The target is a DUF1871 domain-containing protein from Paenibacillus.

Target sequence: MDKNLNEIKEIINEWNPIKIEPLLDDEYTVEVQLINDYLQKHEDITFSDLGEKINDIFDNKFKGYFIKTEESFYIAKKILKTK

Starting antibody Fv, numbered sequentially along each chain: VH: QVQLQESGPGLVKPSETLSLTCTVSGGSDVNGNYIWGWIRQPPGKGLEWIGSIYNIGRTKYNPSLKSRVTISVDTSKNQFSLKMNSMTAADTAVYYCARLGNLPGSSSDSESDPDDHYWGQGTLVTVSS VL: QSALTQPPSVSGAPGQRVAISCTGSSAFTDDDLFVHWYQQLPRTAPKLLIYGDDDRPSGVPDRFSGSQSGTSASLVITGLQPEDEADYFCQSLVLSLTGKVFGTGTKVTVL

Predicted starting complex, target first:
Amino acid sequence: MDKNLNEIKEIINEWNPIKIEPLLDDEYTVEVQLINDYLQKHEDITFSDLGEKINDIFDNKFKGYFIKTEESFYIAKKILKTK
Amino acid sequence: QVQLQESGPGLVKPSETLSLTCTVSGGSDVNGNYIWGWIRQPPGKGLEWIGSIYNIGRTKYNPSLKSRVTISVDTSKNQFSLKMNSMTAADTAVYYCARLGNLPGSSSDSESDPDDHYWGQGTLVTVSS
Amino acid sequence: QSALTQPPSVSGAPGQRVAISCTGSSAFTDDDLFVHWYQQLPRTAPKLLIYGDDDRPSGVPDRFSGSQSGTSASLVITGLQPEDEADYFCQSLVLSLTGKVFGTGTKVTVL
């Protein structure tokens, strides 16, 4: 796994926004890949823009179970710190 | 410009239920991609977040208050409301409604600006016999 | 008590620098707060002063700055002005508590 991708995976798994228990290591693989792909296409992204994208990704995958909140801004900021 | 105004009783008896309403005006839709919240401040003390409601009616509450708080939306009146059961003297405070920024994840219509906050002027609620 | 502790008061003369700390309890992660700062003038609603640790909303003077390291955040006011006399609150998301927590508040006095 790409080193950057693995760092994103660890942050998303620790966040576990759906509260899955037990959480499998690969549960959010698609979401992590989508986040990484978005980062590769967007230089100088703000945590605000990335946070919006994260919420959109999770809302699309987990409709009815995921609540869009400002937590994604915090998660985006953590992800951007690893770059 | 966006304005928020709290309305409701200023005096509540112990054990009764507080009901407050926040009316949103100035072009914002309460059902828009925003974070709507209630915050309170006892006289001479600090701020306490009560809870927030999001555009699909989903809520998050302060764990210490969760058992007696309900936040809801009335889209037809462009309002959101706070209901708090079992009031005591410790609940005497100024109650603020607020828009606490944009809801992240609006793909089409929002400038995603987390600093776009608006607060009502606050309303004092006194709990007394 | 509160998960975010601030000094009760700080003071300075006009033109001086003051700093306000905001320190998270063990309920926060070792590395991160995500902190907003609010200014509250007497008898008014709080006003957002700094968001996301260090970003200033439009209209906030650049003499206000924020920073964060670990479980601590700081608001710095340089060139202190009489109109800066107010209460200042930090506020952070607390994922482990699934909510928001305000700091205990700091009164800034301009001498």

All structures here are modeled, and every verdict on binding is a prediction drawn from those models, with nothing measured.

Q: What does heavy L103V, in CDR-H3, do to the starting design?

A: Predicted binding is stronger. Leucine rests against K68 in a target loop, and the shorter, branched valine keeps that contact. Nearby, the backbone of heavy S106 gains a hydrogen bond to target D56, so the benefit may come from how CDR-H3 settles. This design becomes the parent, the one on which further mutations are built.

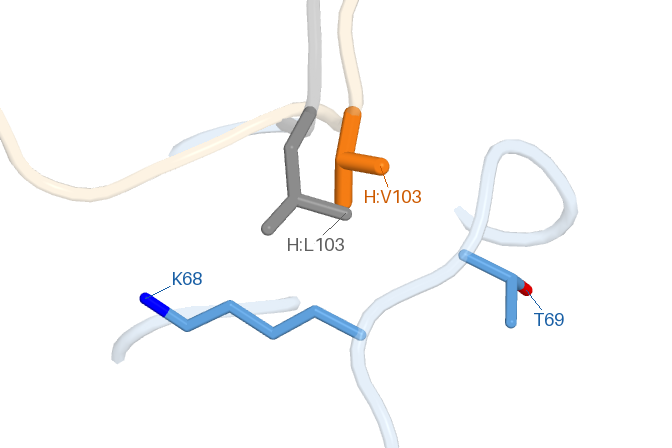
Heavy L103V beside target K68 and T69, with the old side chain in gray, the new one in orange and target residues in blue. Throughout, dashed lines are the polar contacts of just the one model drawn; only those that persist from model to model count as bonds in the text.

Q: What happens with heavy N102S, one position earlier in the loop?

A: The design ranks about the same. Asparagine has no consistent contact with the target, and the smaller serine only grazes target F73. The hydrogen bond from heavy S106 to target D56 disappears at no evident cost, which cautions against crediting it for the previous gain. The parent stays.

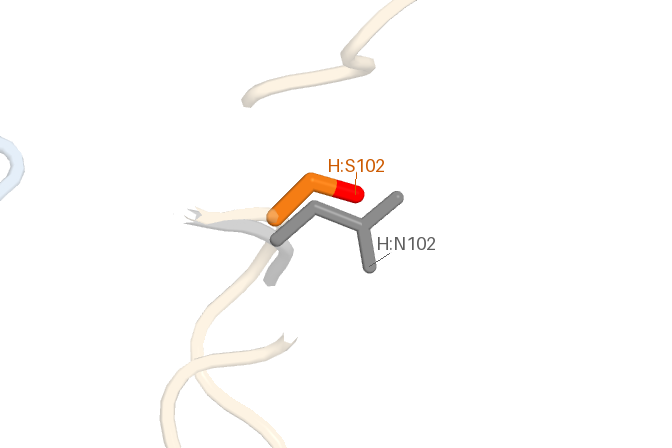
Heavy N102S, with no target residue near enough to be drawn.

Q: How does light F34Y, in CDR-L1, compare with the parent?

A: It is a poorer predicted binder. Both rings lie against target F47, F73, Y74 and K77, so the contacts alone do not explain the drop. This patch is largely aromatic, and tyrosine may pay for bringing extra bulk and a polar hydroxyl into it without gaining a hydrogen bond. The mutation is dropped.

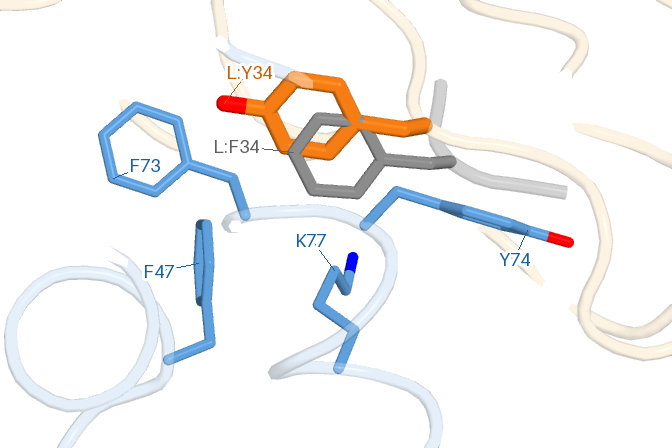
Light F34Y among target F47, F73, Y74 and K77.

Q: What comes of combining heavy V103R with light D32E/F34I?

A: Predicted affinity is higher. Heavy R103 gives up valine's contact with target K68, forms a salt bridge with target E52 and leans on target F73. Light D32 has a backbone hydrogen bond to target Y74 in the parent, whereas the longer E32 lies along target K77, K78 and K81 and pairs with the charge of K81. Light I34 covers the same patch as phenylalanine and adds a backbone hydrogen bond to target Y74.

The binder also shifts. Light L33 and Q68 gain hydrogen bonds to target K77, and light S92 to target Y74, while heavy I35 loses target E70 and heavy Y54 loses target T69 and E70. Charge pairing plausibly helps, but this design cannot apportion the credit. All three mutations are carried forward.

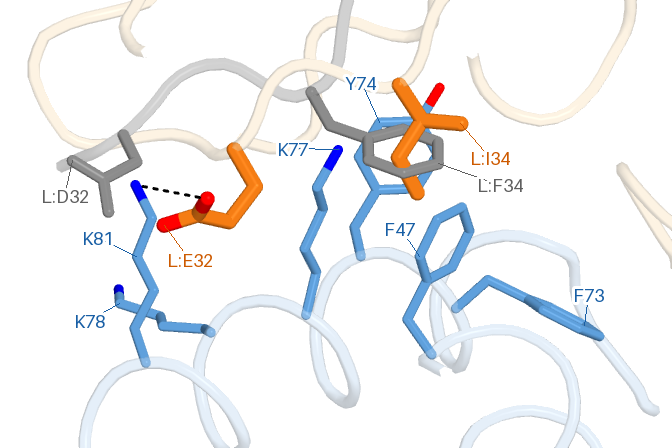
Light D32E/F34I with target F47, F73, Y74, K77, K78 and K81.

Q: Where does heavy N33D with light I34M/S92N leave the design?

A: It ranks far worse, and the model cannot place it reliably on the target. In the parent, heavy N33 in CDR-H1 brushes target K68, light I34 sits on the aromatic patch, and light S92 in CDR-L3 hydrogen-bonds to target Y74. Flexible methionine and larger asparagine could disturb the fit around that tyrosine, but there are no trustworthy new contacts to check. None of these mutations is kept.

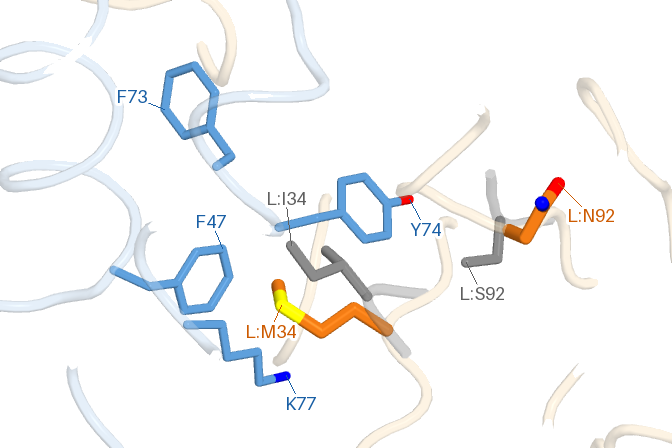
Light I34M/S92N laid onto the parent's pose, near target F47, F73, Y74 and K77.

Q: What if light E32D alone restores the original aspartate?

A: Predicted binding is weaker. Aspartate keeps the salt bridge with target K81 and the contact with target K77, but no longer reaches target K78. Since the charge is unchanged, glutamate's extra methylene seems to matter along this row of helical lysines. The parent retains E32.

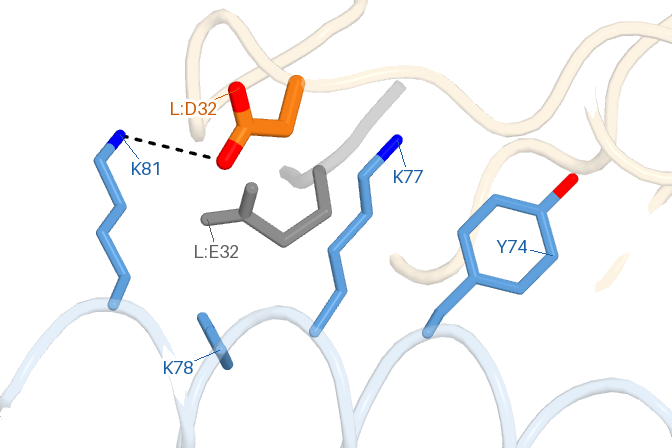
Light E32D beside target Y74, K77, K78 and K81.

Q: How does heavy R58F, in CDR-H2, fare?

A: Predicted affinity is essentially unchanged. Arginine and phenylalanine both lie against I67 in the target loop, which suggests that this contact needs nonpolar surface more than charge. The binder shifts, so heavy Y54 regains target T69 and its hydrogen bond to target E70, while light L93 loses touch with E70. These changes may offset each other, and R58 stays.

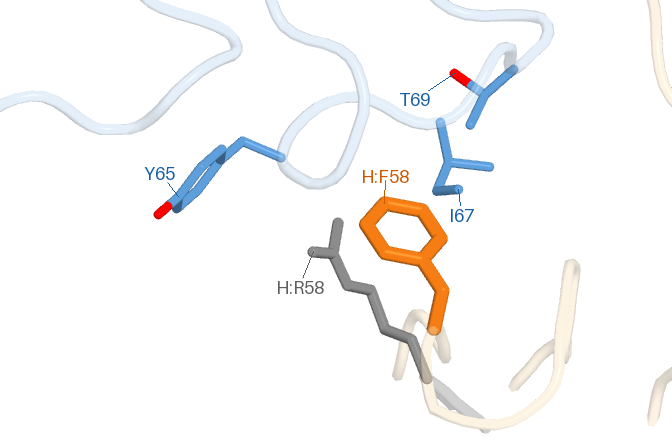
Heavy R58F near target Y65, I67 and T69.

Q: What is the effect of heavy I56S with light S92R/L95V?

A: Predicted binding is much weaker, and no dependable bound arrangement emerges. In the parent, heavy I56 in CDR-H2 meets target I67, light S92 bonds to target Y74, and light L95 in CDR-L3 rests on target E71. The mutations shrink the hydrophobic side chains and put a long, charged one in place of a small serine. Any of these could be responsible, and all are discarded.

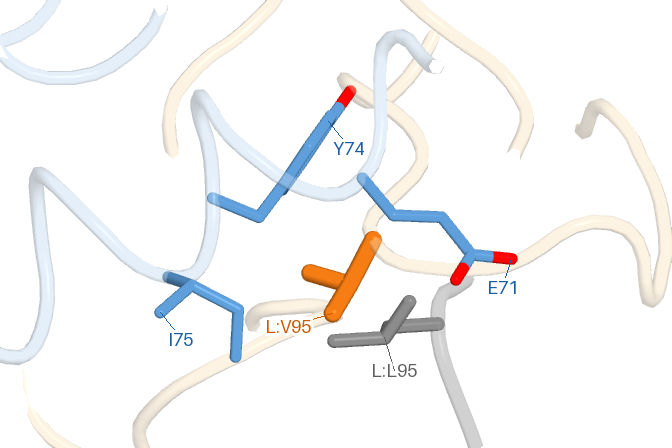
Light L95V laid onto the parent's pose, beside target E71, Y74 and I75.

Q: What does light G99A, in CDR-L3, change?

A: The design is a better predicted binder. Neither glycine nor alanine makes steady contact with the target, and the new interaction is on the other chain, between the backbone of heavy S106 and target S48. Alanine restricts backbone freedom and may steady CDR-L3, though the contacts do not establish this. A99 joins the parent.

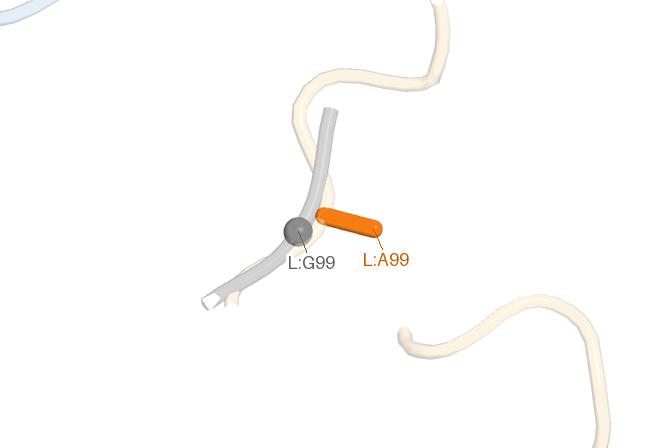
Light G99A, with no target residue close enough to appear.

Q: How does heavy R103K with light E32Y/L95H rank?

A: It ranks worse. Heavy K103 preserves arginine's salt bridge with target E52 and its contact with target F73. Light Y32 touches target Y74 and hydrogen-bonds to target K78, but gives up glutamate's salt bridge with target K81. Light H95 loses leucine's contacts with target E71 and I75.

Light D31 picks up target K78 and light L97 picks up target E71 and Y74, while light L93 loses E71. The missing charge pair and nonpolar contacts are plausible costs, though they cannot be separated. The parent is unchanged.

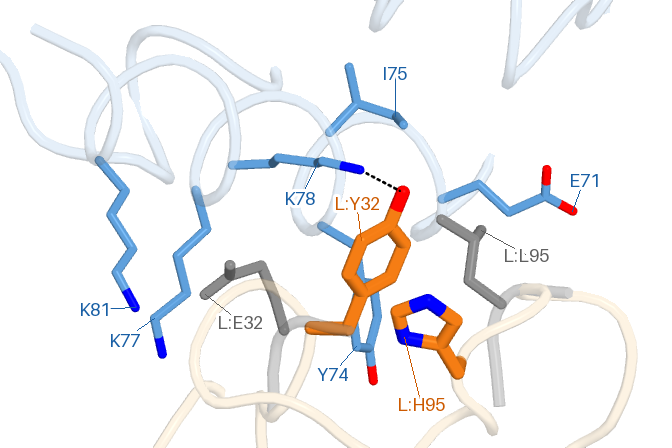
Light E32Y/L95H with target E71, Y74, I75, K77, K78 and K81.

Q: What follows from heavy G101P/N102S together with light G52N?

A: Predicted affinity rises. Heavy P101, like the glycine before it, has no regular target contact. Heavy S102 only skims target E70, where N102 has a hydrogen bond between backbones. In CDR-L2, light N52 makes fuller contact with target F47 than glycine does.

Heavy R103 adds target T69 and heavy S106 exchanges its bond to target S48 for contact with target E52, while heavy P104 leaves target F73. N102S was neutral in an earlier parent, so a stiffer CDR-H3 or better coverage of target F47 is a likelier explanation, though neither is isolated. This design is the new parent.

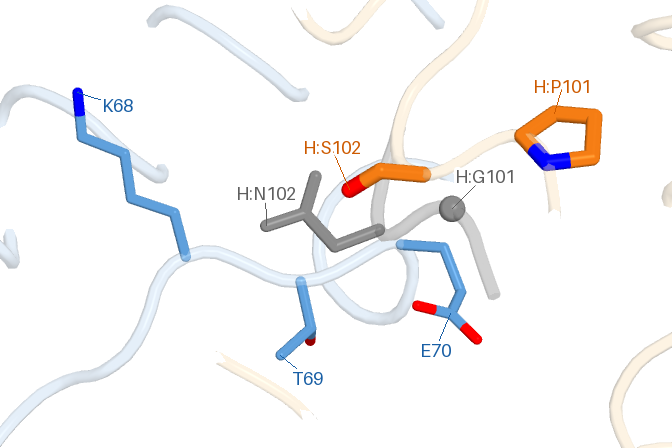
Heavy G101P/N102S near target K68, T69 and E70.

Q: What about heavy G105N with light S92Y/T98S?

A: This is a poorer predicted binder. Heavy N105 loses glycine's faint contact with target S48 and D49. Bulky light Y92 only brushes target Y74, where serine makes a hydrogen bond. Light S98 turns threonine's marginal contact with target E71 into a hydrogen bond, and light H36 gains one to target E70.

However, heavy R58 leaves target I67, and heavy R103 loses target T69 as heavy I35 reaches it. Heavy K60 also approaches target K19, a like charge. The losses apparently outweigh the gains, and the parent stands.

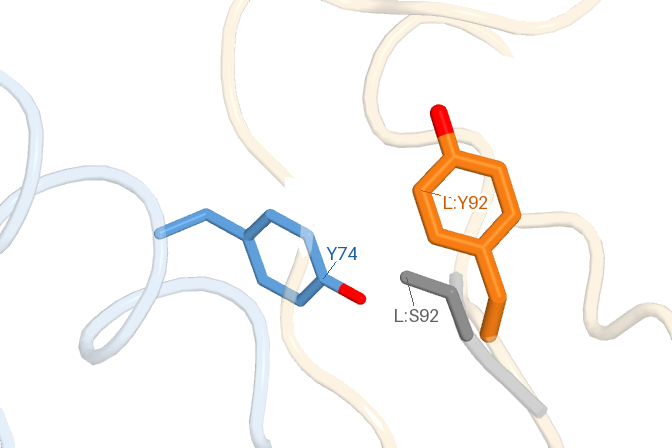
Light S92Y next to target Y74.

Q: What does heavy R103Y with light D30I/T98K do?

A: Predicted binding weakens. Heavy Y103 still meets target T69 and F73 and adds E70, but it loses target K68 and, being uncharged, cannot keep the salt bridge with target E52. Light I30 and K98 lose the slight contacts their predecessors make with target K78 and E71, respectively.

Heavy K60 pairs with target E71 but also nears target K19, and heavy P104 regains target F73. Heavy S106, light N52 and light L93 come away from target E52, F47 and E70, respectively. Leaving E52 without its charged partner may contribute to the decline. These mutations are set aside.

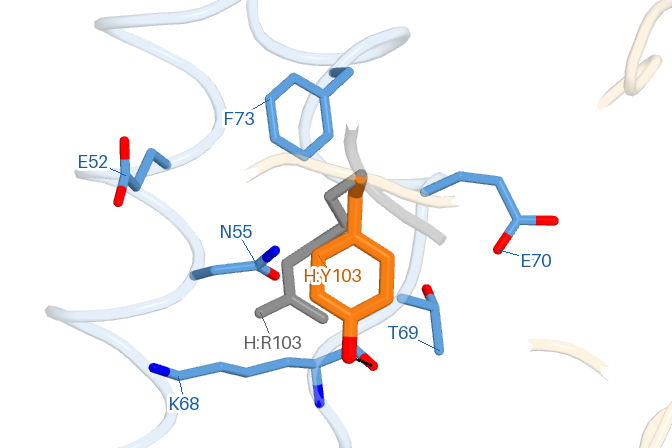
Heavy R103Y among target E52, N55, K68, T69, E70 and F73.

Q: How does light L93N, in CDR-L3, turn out?

A: The ranking hardly moves. Asparagine retains leucine's contact and backbone hydrogen bond with target Y74, and replaces nonpolar contact with target E70 by a hydrogen bond. Light H36 also bonds to E70. This spot seems to accept either a polar or a nonpolar side chain of this size, and the parent keeps L93.

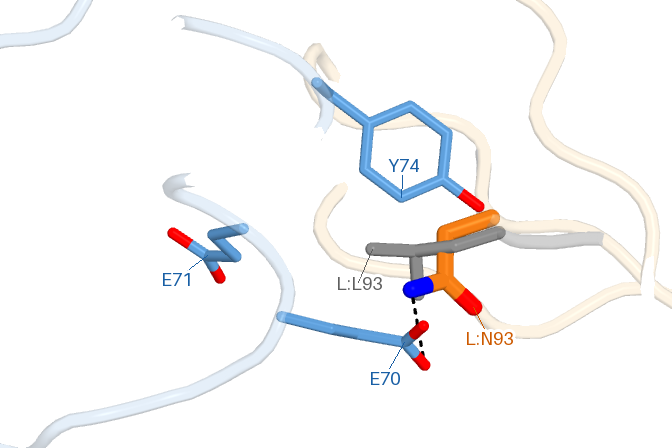
Light L93N beside target E70, E71 and Y74.

Q: What results from heavy Y54F with light S92N/K100R?

A: Predicted affinity is far lower. Heavy Y54 in CDR-H2 just reaches target E70, whereas F54, lacking the hydroxyl, lies against target I67. Light N92 keeps the hydrogen bond to target Y74 and adds contact with it, and light R100 in CDR-L3 keeps lysine's salt bridge with target E70. Heavy S102 even gains a backbone bond to E70. These contacts do not account for so large a drop, and the mutations are not adopted.

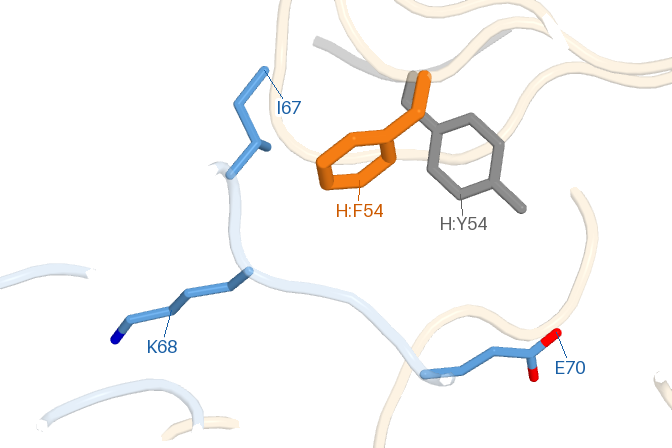
Heavy Y54F near target I67, K68 and E70.

The best design overall carries heavy G101P/N102S/L103R and light D32E/F34I/G52N/G99A. It ranks far better than the start, and its interface is modeled with confidence.

Final sequence: VH: QVQLQESGPGLVKPSETLSLTCTVSGGSDVNGNYIWGWIRQPPGKGLEWIGSIYNIGRTKYNPSLKSRVTISVDTSKNQFSLKMNSMTAADTAVYYCARLPSRPGSSSDSESDPDDHYWGQGTLVTVSS VL: QSALTQPPSVSGAPGQRVAISCTGSSAFTDDELIVHWYQQLPRTAPKLLIYNDDDRPSGVPDRFSGSQSGTSASLVITGLQPEDEADYFCQSLVLSLTAKVFGTGTKVTVL

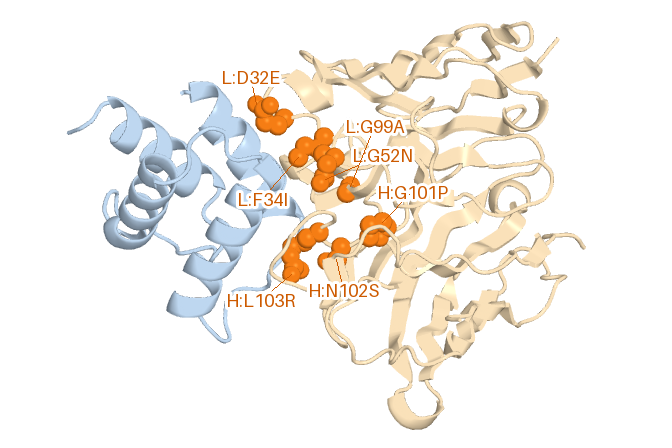
The final complex, with the target in pale blue, the binder in pale orange and side chains that differ from the start as orange spheres.

On this target, the predictions favor a nonpolar side chain at light 34, such as isoleucine, against target F47, F73, Y74 and K77, with complementary charges around it. Light E32 reaches along the target lysines to K81, and light D53 pairs with target K77. Heavy R103 pairs with target E52, and light K100 with target E70. Hydrogen bonds to target Y74 and K77 complete the core, while light L95 rests on target E71 and light N52 on target F47. Heavy 58 and light 93 tolerate some change in chemistry, and alanine is favored over glycine at light 99.

The clearest things to avoid are tyrosine at light 34 and the shorter aspartate at light 32. The predictions also lean toward keeping the small light S92 and the hydrophobic light L95, since every design that replaces either ranks worse, though always with other mutations present.